Q: The starting design is an 89-residue minibinder against an EthD domain-containing protein from Elsinoe.

Target: MPTHDASHWTTKSRDDYVFQLLHPRSAEGNFNFDYFFNVHLQKTNDVFKPASLIQTLITRADPTTDFLVVATFIFSDEKRFRKAIDSPEGQALFADVANFSPATPTVVSGVVVREH

Starting design: MKLAPEDKVFELRMKIFGVQNEIAQLILKIDNGEATEEDRKRLRELKAELKELLKQFDPKRRKISIKGFEEGLENARRNNARIRAKKAQ

How does it sit?

A: Binder helix 1 lays Phe10, Met14 and Phe17 across a hydrophobic target patch including Phe19, Ile85, Phe94 and Val107. Polar contacts flank it, and helix 3 adds further packing. All structures and binding effects here come from computation, not measurement.

Q: What does Arg61→Met/Glu71→Asp do?

A: In helix 3, Arg61 forms a salt bridge with target Asp86, while Glu71 grazes target Pro88. Predicted binding is much weaker. Met61 hardly reaches Asp86, and Asp71 has no lasting contact. Losing the charge pair may matter, but neither replacement is isolated.

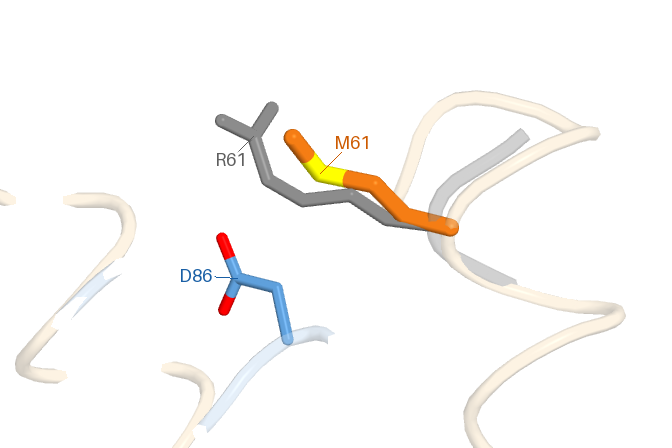
Arg61→Met beside target Asp86, with the old side chain gray, the new one orange and target residues blue. Dashes in these pictures mark polar contacts in a single prediction; some don't hold up in repeat predictions, and the text doesn't count them.

Q: And Asn21→Glu?

A: Asn21, in helix 1, packs against and hydrogen-bonds to target Thr104. The replacement is computed to be unfavorable. Glu21 touches target Val97 and Thr104 without that bond, and a charge probably suits this partly nonpolar spot poorly.

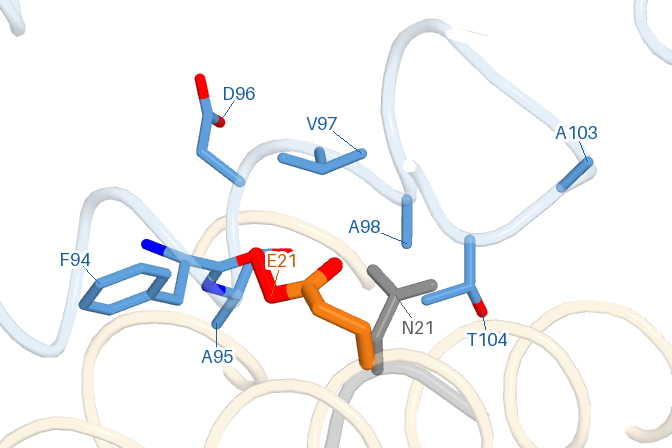
Asn21→Glu near target Val97 and Thr104.

Q: What about Ile64→Ser?

A: Ile64, in helix 3, rests on target Ser87 and Pro88. Predicted binding is essentially unchanged, so the working design keeps isoleucine. Ser64 hydrogen-bonds to the target's Asp86 backbone and still touches Pro88, now joined by binder Lys67. These gains may offset the lost bulk.

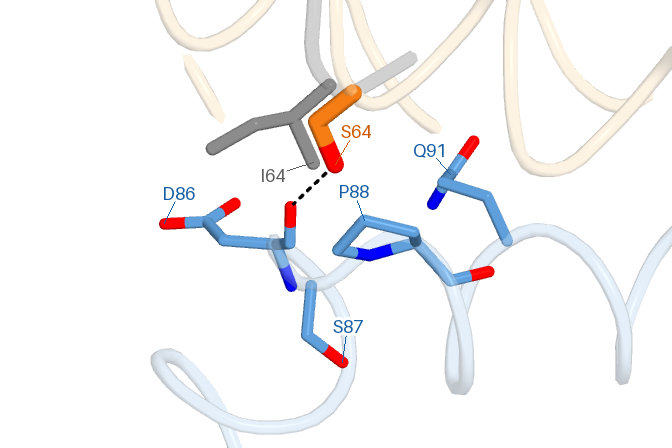
Ile64→Ser beside target Asp86, Ser87 and Pro88.

Q: How does Arg13→His/Phe17→Trp fare?

A: In helix 1, Arg13 touches target Ile85 and salt-bridges to Asp86, while Phe17 meets target Phe94, Val97, Pro105 and Val107. Predicted binding is reduced. His13 trades the salt bridge for hydrogen bonds to target Asp86 and Gln91. Trp17 also bonds to Gln91 and touches Ile85 and Phe94, but leaves Val97, Pro105 and Val107. The new bonds apparently do not repay the losses.

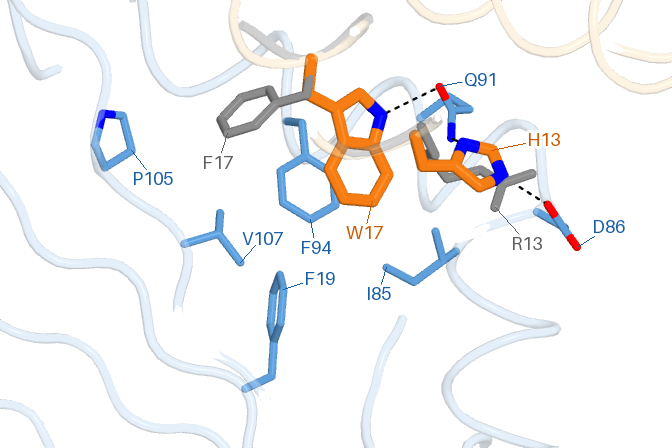
Arg13→His/Phe17→Trp among target Asp86, Gln91 and Phe94.

Q: What happens with Asn21→Trp?

A: This removes the asparagine bonded to target Thr104, and is predicted to be very damaging. The mutant cannot be placed reliably on the target, so its contacts are unknown. The indole ring may simply be too large here.

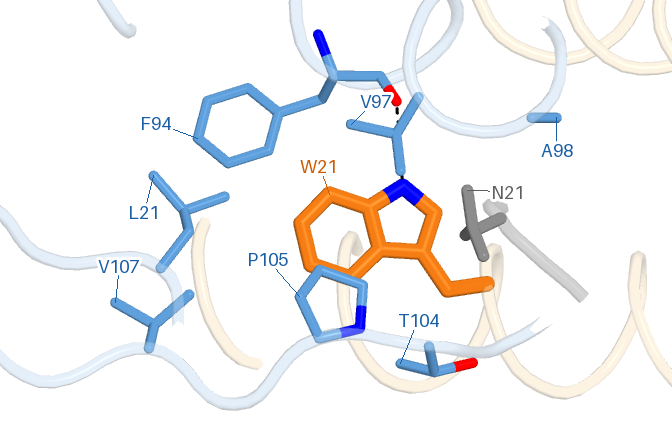
Asn21→Trp near target Phe94, Val97 and Thr104.

Q: And Arg13→His/Phe17→Leu?

A: Arg13 pairs with target Asp86, and Phe17 covers the patch around target Phe94. Predicted binding is far weaker, and no trustworthy arrangement emerges. Since His13 also appears in the earlier pair, leucine seems to serve less well than tryptophan at 17, perhaps because the patch favors a broad ring.

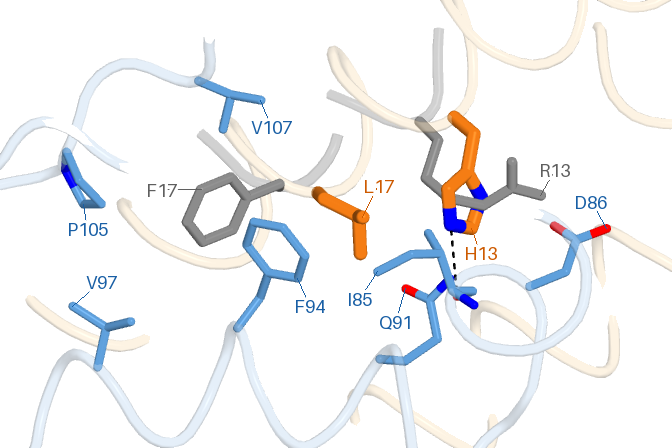
Arg13→His/Phe17→Leu among target Asp86, Phe94 and Val107.

Q: What does Gly18→Met change?

A: Gly18, in helix 1, only brushes target Thr104. Predicted binding is stronger, and this becomes the working design. Met18 packs against Thr104, plausibly filling space that glycine leaves empty. The backbones of binder Ser65, Gly68 and Phe69 gain hydrogen bonds to target Gln91, although binder Arg13 loses packing and Arg61 loses its salt bridge.

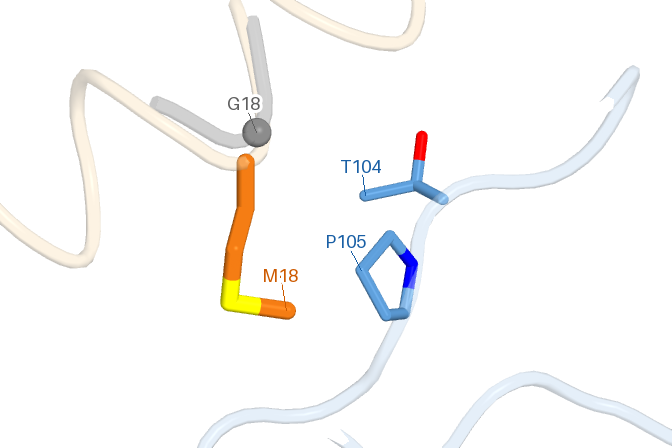
Gly18→Met beside target Thr104 and Pro105.

Q: How about Asp7→Glu/Ile66→Val?

A: Asp7, in helix 1, salt-bridges to target Arg82 near the like-charged Glu78. Ile66, in helix 3, skims target Gln91. The pair is computed to be unfavorable. Glu7 scarcely meets Arg82, and Val66 makes no steady contact. The longer acid may fit the bridge poorly, though either replacement could be responsible.

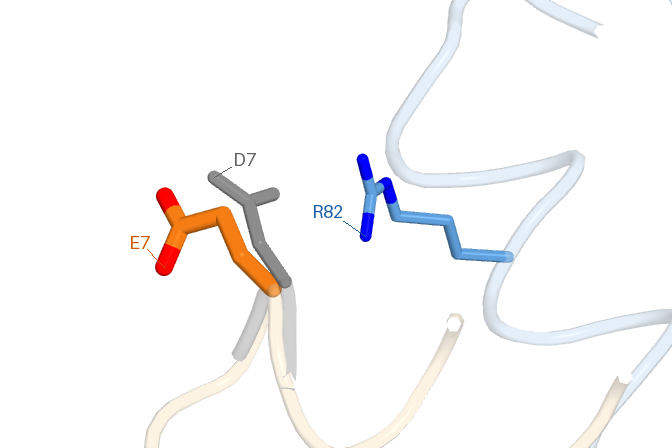
Asp7→Glu beside target Arg82.

Q: And Glu22→Arg?

A: Glu22, in helix 1, has only marginal contact with target Thr104. Predicted binding is greatly reduced. Arg22 is equally marginal, so its own contacts do not explain this. The charge reversal may act indirectly: binder Gln25 loses its hydrogen bond to target Ser101, and binder Ser65 and Gly68 lose theirs to target Gln91, despite some added packing elsewhere.

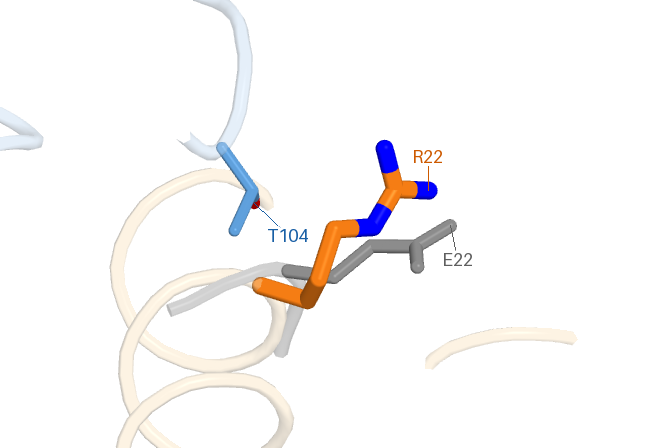
Glu22→Arg near target Thr104.

Q: What comes of Gln25→Leu/Ser65→Ala?

A: Gln25, in helix 1, lies against target Ala98 and Pro102 and bonds to the Ser101 backbone. Binder Ser65 bonds through its backbone to target Gln91. This mutant has weaker predicted binding. Leu25 adds packing with target Ala103, but its side chain cannot hydrogen-bond, and helix 3 loses its backbone bonds to Gln91. Both losses may contribute.

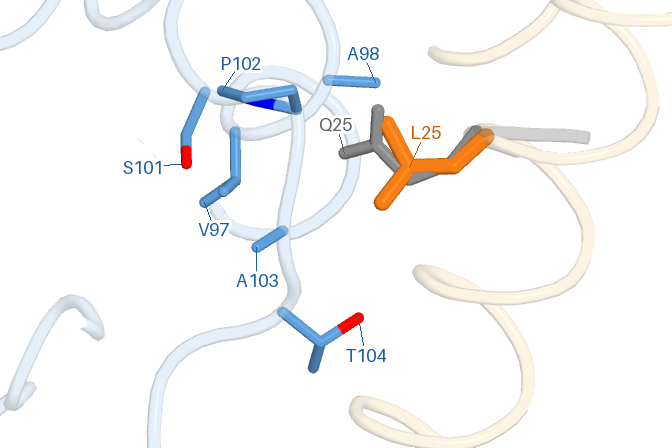
Gln25→Leu among target Ala98, Ser101, Pro102 and Ala103.

Q: And Gln25→Val on its own?

A: This replaces the same glutamine, bonded to target Ser101, and is predicted to be damaging. Val25 still touches target Ala98 and Pro102, but the Ser101 bond goes, as do the helix 3 bonds to target Gln91. Together with leucine, this suggests that position 25 needs a polar tip.

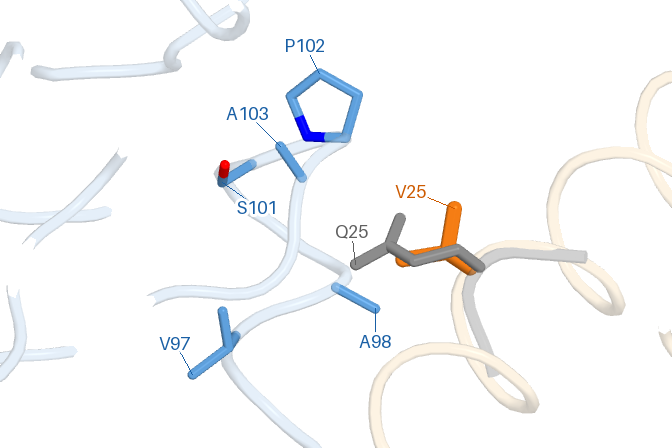
Gln25→Val near target Ala98, Ser101 and Pro102.

Q: What does Gly68→Thr/Phe69→Ser do?

A: Both helix 3 residues bond through their backbones to target Gln91, and Phe69 also leans on target Gln91, Phe94 and Ala95. The pair is computed to be strongly unfavorable, with no dependable model of the complex. Losing the ring could cost packing, but the threonine's effect cannot be separated.

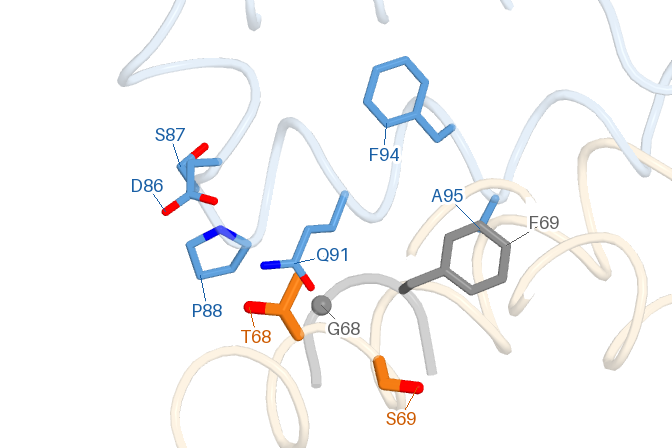
Gly68→Thr/Phe69→Ser laid onto the earlier design's pose, near target Gln91, Phe94 and Ala95.

Q: How does Asn21→Ile fare?

A: Asn21 now touches target Val97 and Thr104, still bonding to the latter. Predicted binding is improved, and the working design takes Ile21. It keeps both neighbors and reaches target Phe94. Binder Met18 gains target Phe94 and Val107, and binder Gln25 bonds to the target's Ala103 backbone. A medium-sized hydrophobic side chain seems to fit where charged glutamate and bulky tryptophan do not.

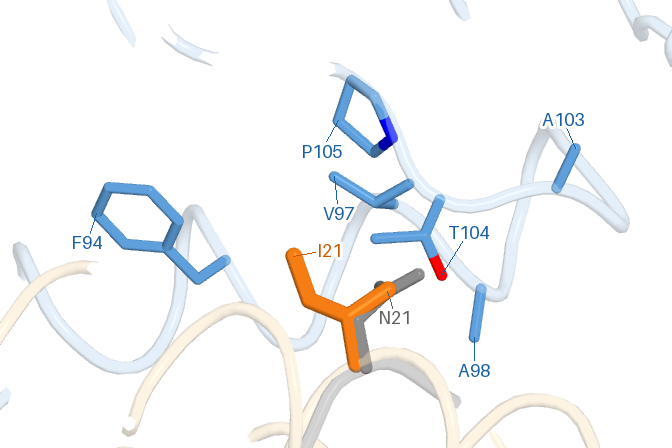
Asn21→Ile among target Phe94, Val97 and Thr104.

Q: What about Phe17→Asp?

A: Phe17 now sits against target Gln91 and Phe94. Predicted binding is much weaker. Asp17 still touches Phe94, but binder Met18 loses target Val107, and binder Ser65 and Gly68 lose their Gln91 bonds. Trading a ring for a charge on a hydrophobic surface is probably costly.

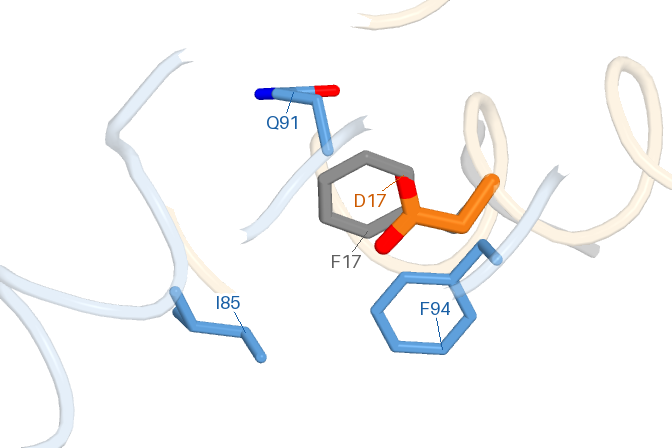
Phe17→Asp beside target Ile85, Gln91 and Phe94.

Q: And Ala4→Val/Gly68→Val?

A: Ala4, in a loop, has no stable target contact, and Gly68 has its backbone bond to target Gln91. The pair is predicted to be advantageous, and both enter the working design. Val4 still makes no stable contact, while Val68 nestles against target Pro88, Gln91 and Ala92. Binder Arg13 gains a bond to Gln91, and binder Asp7 loses its bridge to target Arg82. The new packing is a plausible cause, though neither valine is tested alone.

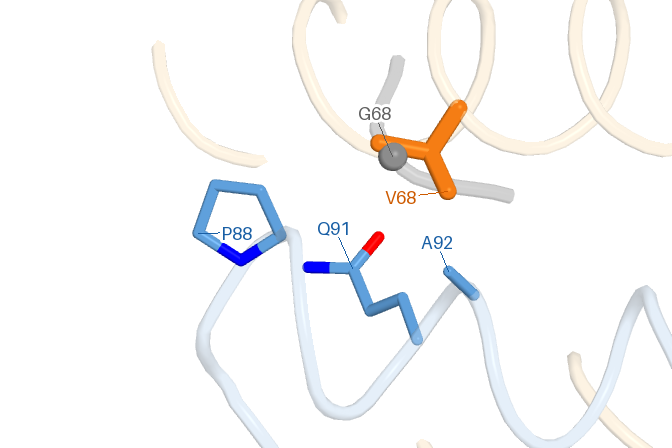
Gly68→Val among target Pro88, Gln91 and Ala92.

Q: What happens with Met18→Gly/Leu28→Val?

A: In helix 1, Met18 contacts target Phe94 and Thr104, and Leu28 contacts target Ala98. Predicted binding is reduced. Gly18 merely grazes Thr104, and Val28 loses steady contact. Both shorter residues probably give up useful packing, consistent with methionine's earlier gain.

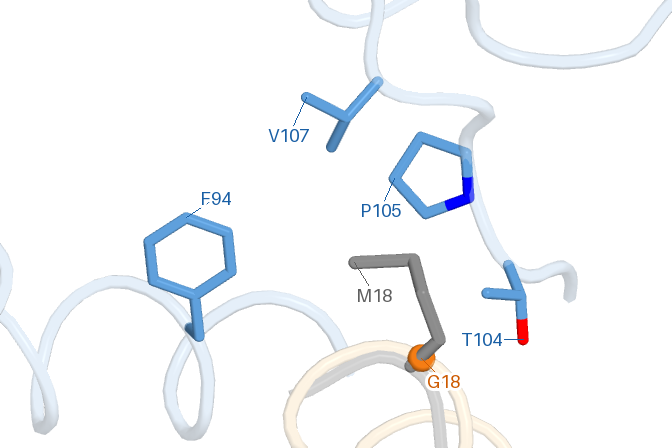
Met18→Gly near target Phe94 and Thr104.

Q: Which design comes out best overall?

A: The one carrying Ala4→Val/Gly18→Met/Asn21→Ile/Gly68→Val. Its predicted binding is far stronger than the starting design's, and its interface is modelled with confidence.

Final design: MKLVPEDKVFELRMKIFMVQIEIAQLILKIDNGEATEEDRKRLRELKAELKELLKQFDPKRRKISIKVFEEGLENARRNNARIRAKKAQ

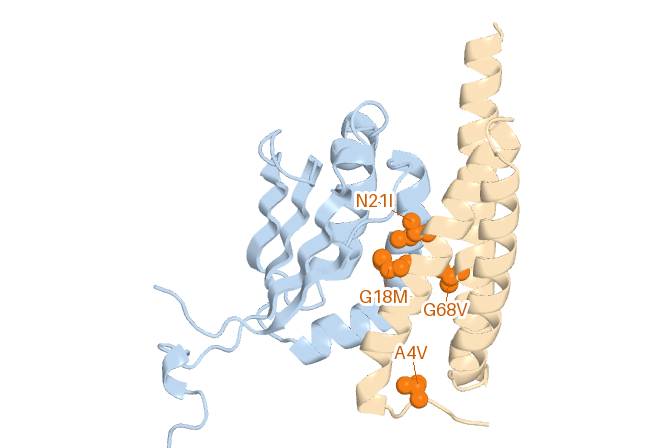
The whole final complex, with the target pale blue, the binder pale orange and side chains that differ from the start as orange spheres.

Q: What does this target want from a binder?

A: The predictions favor a continuous hydrophobic face on helix 1. Binder Phe10 and Met14, never varied, cover target Phe19. Around target Phe94 and Thr104, the preferred binder residues are phenylalanine at 17, methionine at 18 and isoleucine at 21. On helix 3, valine at 68 appears to suit the surface by target Pro88.

Around that core, they favor keeping polar partners: binder Gln25 for the target backbone near Ser101, and probably binder Arg13 and Arg61 for target Asp86. Binder position 64 tolerates serine.

They argue against acids at binder positions 17 and 21, tryptophan at 21, arginine at 22 and nonpolar residues at 25. Less certainly, since these come in paired replacements, they also disfavor shrinking binder Leu28 or Phe69.